The target was a C6 domain-containing protein from Strongyloidea, possibly represented here by a single domain.

Target sequence: MSTLILLLSFLVYSVNTLPPKGCTSCLMVPVERHPHSGGFEVQKVIDAKGCFTQRLKCRGNKPNADTFVQFNQGSSGFLAHGEQEVKLECTNDGQWQFAHSGSESITVESMACLST

Starting nanobody, numbered sequentially: EVQLVESGGGLVQPGGSLRLSCAASGFISGIPRMAWYRQAPGKGRELVAGIIRSVIFAYADSVKGRFTISRDNAKNTLYLQMNSLRPEDTAVYYCAAGKIYSSNGEFRQHWGQGTLVTVSS

Every structure and effect described here came from computational prediction, and none was measured.

## Round 1: I52V and R53K

Two changes in the binder's CDR2, I52V and R53K, together ranked worse than the starting design, which served as the first reference. The shorter Val52 still touched the target's Phe68 but exchanged Leu114 and Ser115 for Thr116. Lys53 preserved the salt bridge to the target's Asp66, while its packing shifted from Phe68 to Leu79. Conserving hydrophobicity and charge was not enough, though the loss could not be assigned to either change alone.

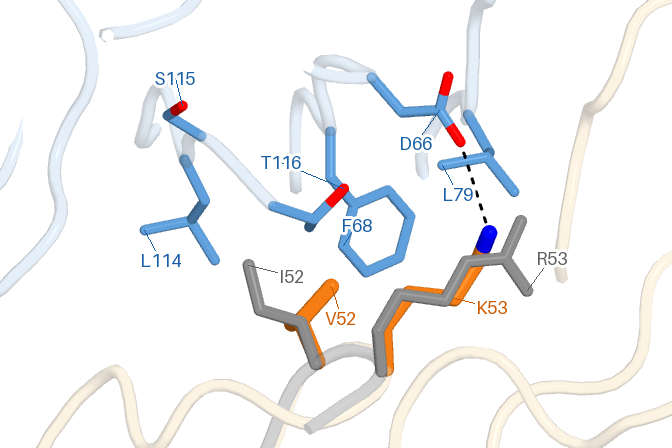
I52V and R53K near the target's Asp66, Phe68 and Leu114, with old side chains in gray, new ones in orange and target residues in blue. The close-ups each come from a single predicted structure, whose polar contacts are dashed; only those that persist from model to model count as bonds in the text.

## Round 2: E106N

With E106N in CDR3, the design was expected to be a much weaker binder. Glu106 had rested against the target's Phe78, whereas Asn106 only grazed Gly77, His100 and Ser103. Asparagine is one methylene shorter than glutamate and offers less nonpolar surface to an aromatic ring, which may explain part of the loss.

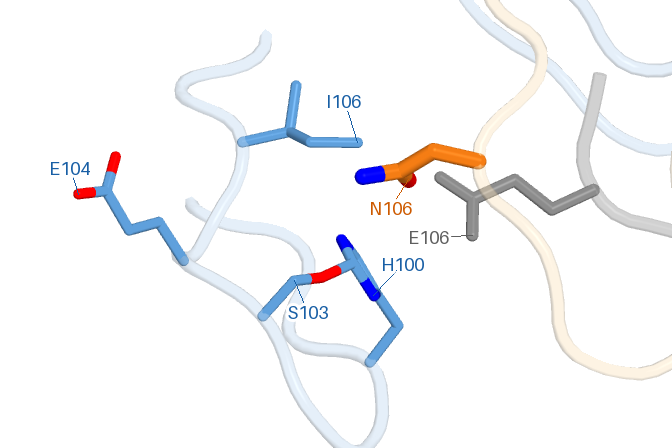
E106N, with the old binder overlaid on the new pose, near the target's His100, Ser103 and Ile106.

## Round 3: R33H

The CDR1 change R33H was predicted to destabilize the complex severely. Arg33 had hydrogen-bonded to the target's Gln70 and the backbone of Gln73 while lying against Gly74. The variant could not be placed reliably on the target. Histidine probably lacked the reach and the multiple hydrogen-bond donors that let arginine engage these partners at once.

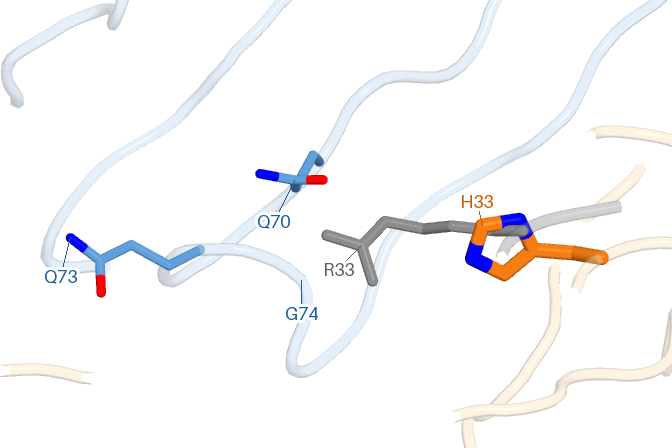
R33H beside the target's Gln70, Gln73 and Gly74.

## Round 4: I52L

I52L in CDR2 ranked about level with the reference and was not kept. Leucine maintained the contacts with the target's Phe68 and Leu114 and touched Thr116 in place of Ser115, while other binder residues both gained and lost contacts. The position apparently tolerated different branching in a hydrophobic side chain of the same size.

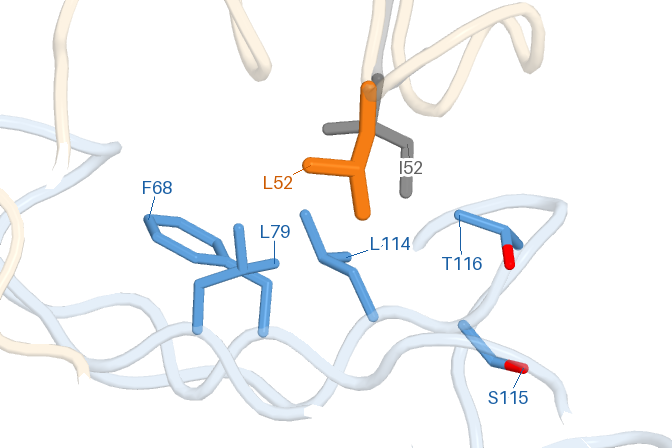
I52L among the target's Phe68, Leu114, Ser115 and Thr116.

## Round 5: F57Q

Binding was predicted to diminish with F57Q in CDR2. Like the phenylalanine before it, Gln57 lay against the target's Leu114, although packing shifted elsewhere around Phe68 and Gln70. A contact can persist while its quality falls, and a polar amide was plausibly a poorer partner for leucine than an aromatic ring.

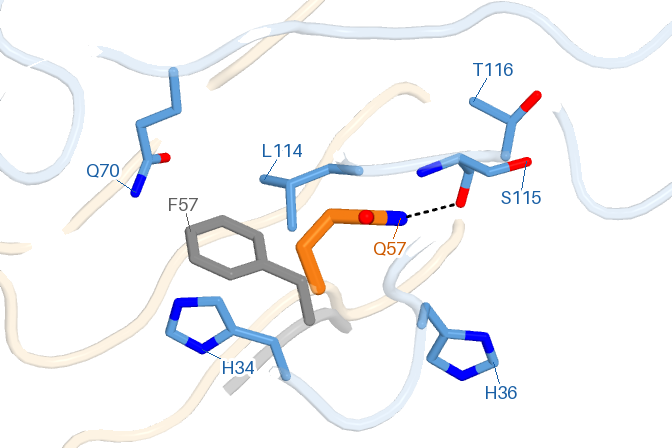
F57Q near the target's His34, His36, Gln70 and Leu114.

## Round 6: R53H and G105S

Combining R53H in CDR2 with G105S in CDR3 gave a design that ranked far worse. In the reference, Arg53 formed the salt bridge to the target's Asp66 and touched Phe68 and Thr116, while Gly105 shared a backbone hydrogen bond with Leu79. The variant had no dependable pose from which to read new contacts. A short, mostly neutral histidine would be a poor partner for aspartate, but the serine could also have contributed.

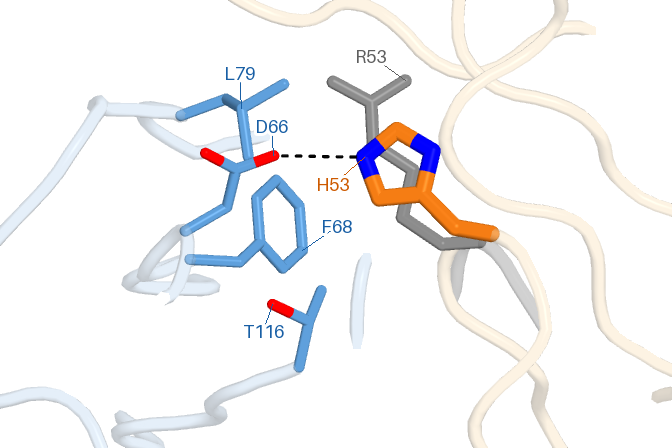
R53H with the target's Asp66, Phe68, Leu79 and Thr116.

## Round 7: P32I

P32I in CDR1 was predicted to stabilize the complex, and this design became the reference. Both proline and isoleucine contacted the target's Phe68. Nearby, the binder's Arg33 gained packing against Gln70, and its Arg53 lost contact with Thr116. Isoleucine may have covered the aromatic ring better, or removing proline's backbone constraint may have let the loop settle.

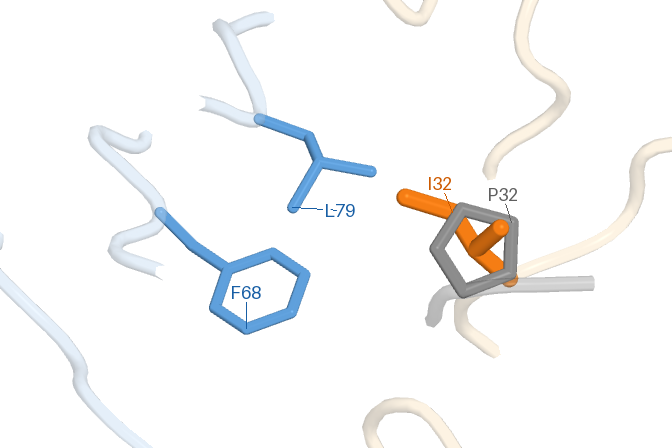
P32I next to the target's Phe68 and Leu79.

## Round 8: I32F and F107K

The pair I32F in CDR1 and F107K in CDR3 was expected to make a far weaker binder. Ile32 had touched the target's Phe68, and Phe107 had covered Gln70 and the strand from Ser76 to Phe78, with a backbone hydrogen bond to Gly77. No trustworthy arrangement emerged for the variant. Crowding at position 32 and a charge replacing the ring at 107 were both possible causes.

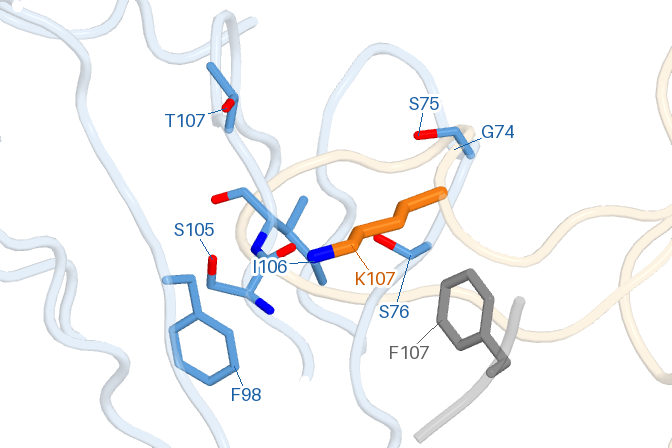
F107K, with the variant overlaid on the earlier design's pose, near the target's Gly74, Ser75 and Ser76.

## Round 9: F57G

F57G in CDR2 ranked worse. In this reference, Phe57 contacted both Gln70 and Leu114 of the target, whereas glycine only brushed Pro35 and His36. A new backbone hydrogen bond from the binder's framework residue Leu47 to Gln73 apparently did not make up for removing the ring.

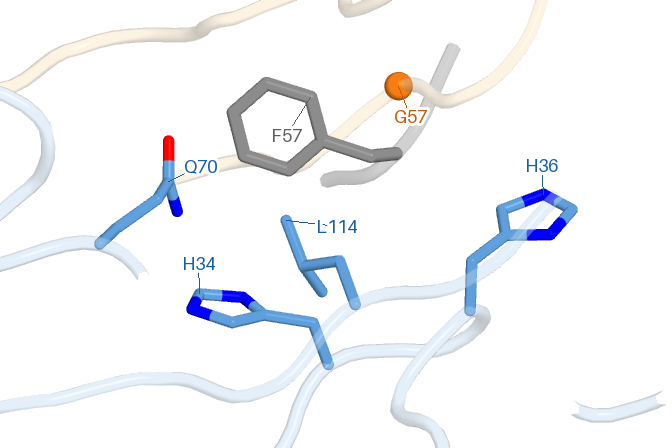
F57G with the target's His34, His36, Gln70 and Leu114.

## Round 10: F57H

At the same position, F57H was predicted to diminish binding. His57 still reached the target's Leu114 but not Gln70, which also lost its packing with the binder's Arg33 and Phe107. A smaller, more polar ring seemed unable to stand in for phenylalanine here.

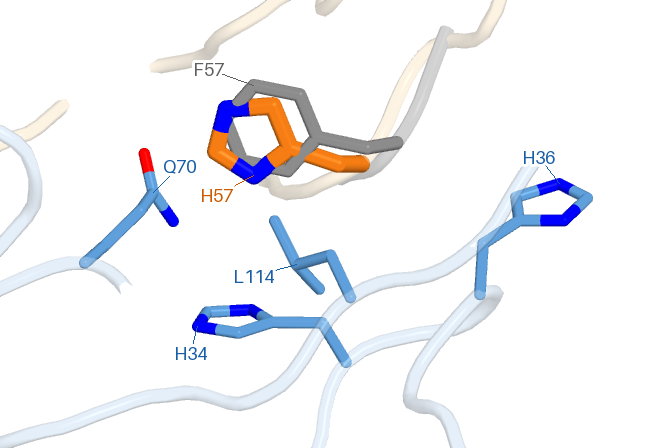
F57H beside the target's Gln70 and Leu114.

## Round 11: R33L and N104Q

Together, R33L in CDR1 and N104Q in CDR3 were predicted to destabilize the complex greatly. Arg33 had supplied hydrogen bonds to the target's Gln70 and Gln73, and Asn104 had touched Phe78. The variant's placement was too uncertain to interpret. A leucine side chain cannot form hydrogen bonds, so losing arginine was the likelier cause in light of round 3, although N104Q was not tested alone.

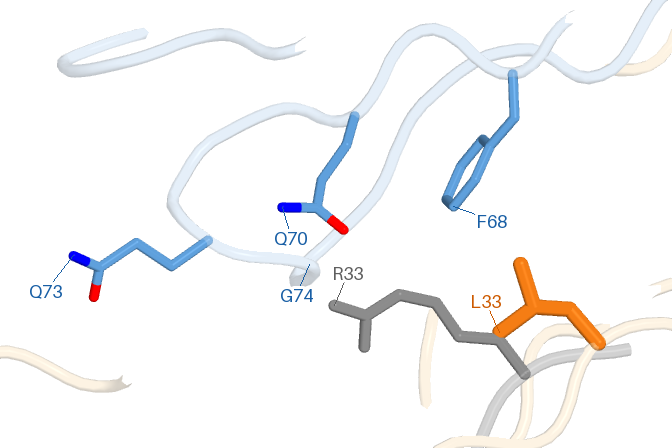
R33L near the target's Phe68, Gln70, Gln73 and Gly74.

## Round 12: F57T and F107W

F57T in CDR2 with F107W in CDR3 left predicted binding essentially unchanged, and neither was carried forward. Thr57 gave up the target's Gln70 and Leu114 and scarcely reached His36. Trp107 retained the contacts of Phe107, adding Phe68 and a hydrogen bond to the backbone of Gly74. Meanwhile, the binder's Gln109 lost its backbone bond to Ser75. Gains and losses may have cancelled, so the tie did not show that each change was harmless.

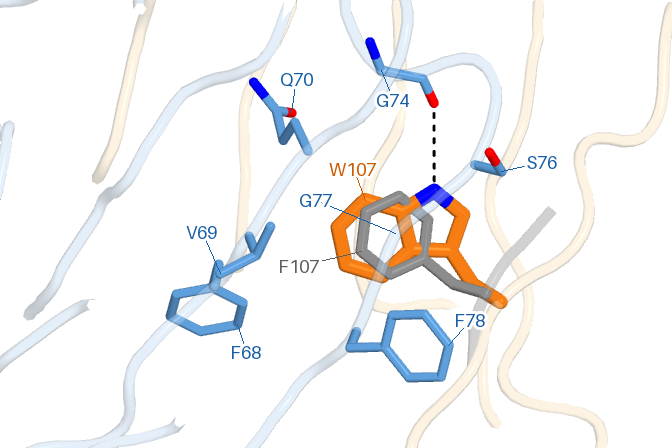
F107W among the target's Phe68, Gln70, Gly74 and Ser76 to Phe78.

## Round 13: G105V

A weaker binder was expected from G105V in CDR3. The backbone hydrogen bond to the target's Leu79 survived, but the binder's Asn104 came away from Phe78, and its Arg33 lost packing against Gln70. Glycine allows backbone shapes that a branched valine disfavors, so the cost may have arisen from a small distortion of the loop.

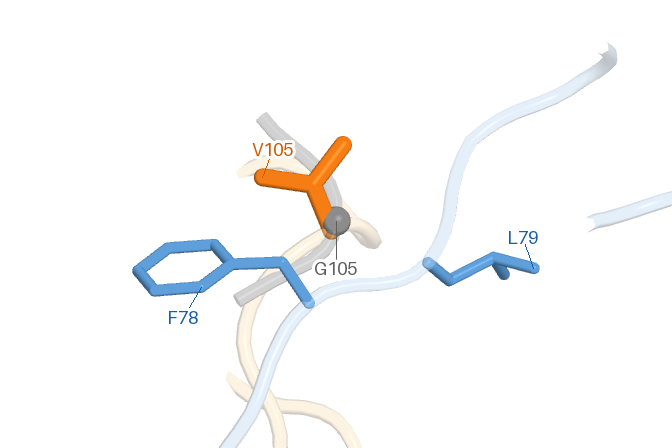
G105V next to the target's Phe78 and Leu79.

## Round 14: E106F and Q109N

Two CDR3 changes, E106F and Q109N, were predicted to boost binding, and both joined P32I in the reference. Glu106 had contacted the target's Phe78 and hydrogen-bonded to His100. Phe106 instead nestled against Ser76, Phe78 and the target's own Ile106. Asn109 kept the backbone pairing that Gln109 had made with Ser75 and added a hydrogen bond to the backbone of Gly74.

An aromatic ring suits such hydrophobic neighbors, and a preference for nonpolar surface at binder position 106 would also fit the poor result with asparagine in round 2. Still, the improvement could be credited only to the pair.

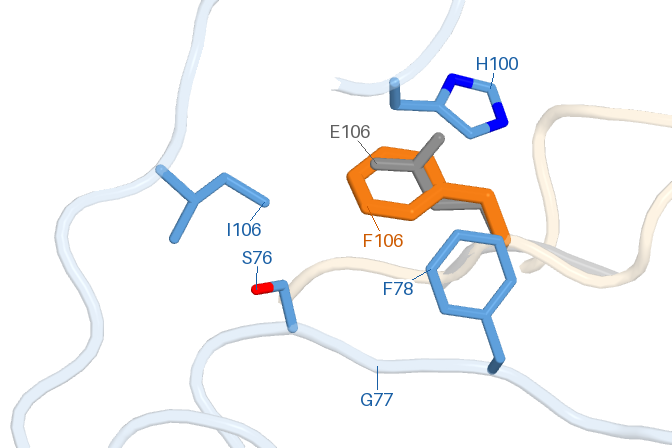
E106F with the target's Ser76, Phe78, His100 and Ile106.

## Round 15: S102R

S102R in CDR3 ranked about the same, so the reference stood. Ser102 had no consistent partner, while arginine reached the target's His100 and hydrogen-bonded to Ser103. The extra contacts brought no evident benefit, perhaps because ordering a long, charged side chain and stripping away its water carries a cost.

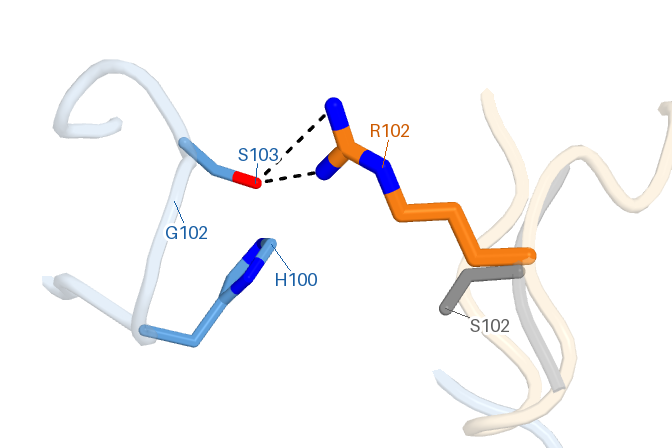
S102R near the target's His100, Gly102 and Ser103.

## Round 16: A58L

With A58L in CDR2, the design was expected to be a stronger binder and took over as the reference. Alanine had touched only the target's His34, whereas leucine spanned His34 and Leu114. Its neighbors in the binder also changed roles: Ile56 picked up His36, Phe68 and Thr116, as Val55 released His36 and Thr116 and Phe57 released Leu114. The gain probably reflected both the larger hydrophobic side chain and this repacking of the loop.

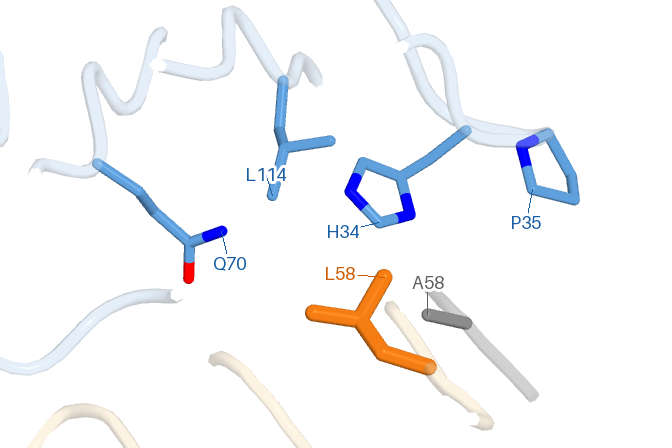
A58L beside the target's His34, Pro35 and Leu114.

## Round 17: F107W

F107W in CDR3, this time alone, ranked worse. Tryptophan preserved the packing along the target's Ser76 to Phe78 and the backbone bond to Gly77, and it also reached Gln70 and Gly74. These contacts did not explain the decline. Round 12 had involved another reference and a companion change, so its neutral result did not have to carry over.

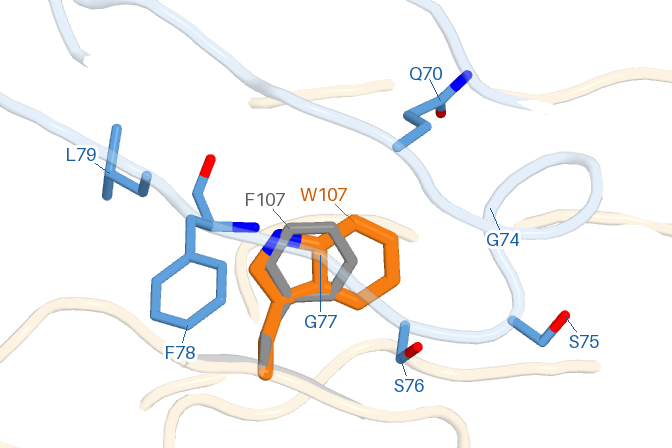
F107W along the target's Gly74 to Leu79, with Gln70 also drawn.

## Round 18: N104M

The CDR3 change N104M made no appreciable difference to the predicted stability of the complex and was not retained. Both asparagine and methionine only skimmed the target's Phe78 and Leu79. Added hydrophobicity presumably offered little at a position so loosely engaged.

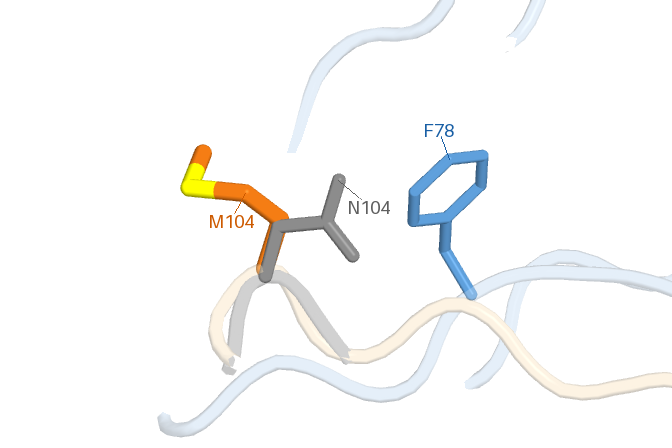
N104M near the target's Phe78.

## Round 19: F107K and R108Y

F107K and R108Y, adjacent in CDR3, were predicted to diminish binding sharply. Lys107 kept only the target's Ser76, losing Phe78 and both the packing and the backbone bond with Gly77. Arg108 had lain against Ser76, but Tyr108 touched Gly74 and paired with the backbone of Ser75.

The backbone bond to the target's Leu79 also passed from the binder's Gly105 to Asn104, and Arg33 lost its hydrogen bonds to Gln70 and Gln73. This pattern suggested that CDR3 had slipped by one residue along the target strand. F107K also appeared in the large loss of round 8, but it was never tested alone.

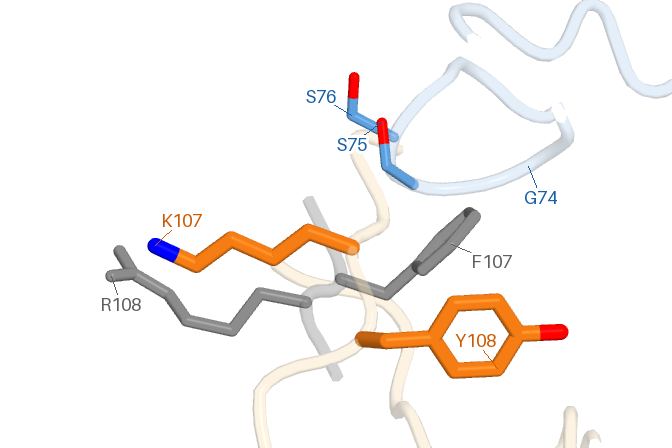
F107K and R108Y, with the old binder overlaid on the new pose, beside the target's Gly74, Ser75 and Ser76.

## The final design and what the target favored

The best design was that of round 16, which carried P32I, A58L, E106F and Q109N. It ranked far better than the start, and its interface was predicted with confidence.

Final sequence: EVQLVESGGGLVQPGGSLRLSCAASGFISGIIRMAWYRQAPGKGRELVAGIIRSVIFLYADSVKGRFTISRDNAKNTLYLQMNSLRPEDTAVYYCAAGKIYSSNGFFRNHWGQGTLVTVSS

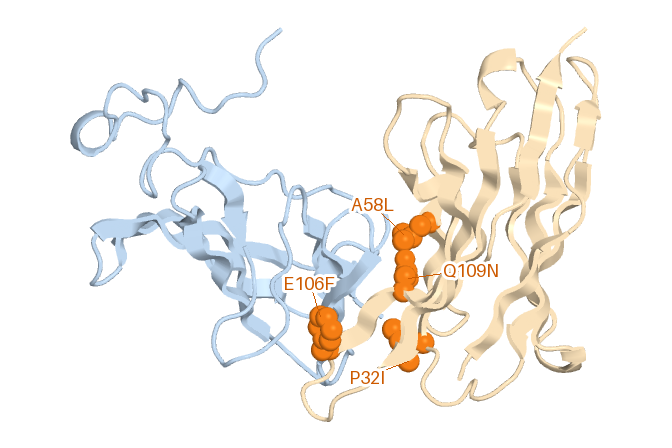
The whole final complex, with the target in pale blue, the binder in pale orange and side chains that differ from the start as orange spheres.

The predictions favored a CDR3 aligned with the target strand from Ser75 to Leu79, held by backbone hydrogen bonds from binder positions 105, 107 and 109. Glycine was preferred to valine at 105, and phenylalanine was the best-supported choice at 107. Phe106, lying against the target's Phe78 and Ile106, was favored in combination with Asn109. Beside this strand, the binder's Arg33 appeared to be the main polar anchor, bonding to Gln70 and the backbone of Gln73 and Gly74, with framework residues Tyr37 and Leu47 also engaging Gln73.

Around the target's Phe68 and Leu114, the predictions favored medium-sized aliphatic side chains on the binder: isoleucine at 32, isoleucine or leucine at 52, and leucine at 58, supported by Ile56. They also favored keeping Arg53 opposite the target's Asp66, although it was only ever replaced alongside another change. Phe57 outranked every single replacement tried, all of them before Leu58 took over its contact with Leu114.

The changes to avoid, by these predictions, were replacing Arg33, putting a short polar residue at 106, removing the phenyl ring at 57 on its own and, probably, introducing a charge at 107. Longer side chains at the peripheral positions 102 and 104 brought no predicted gain, and additional contacts alone were no assurance of a better ranking.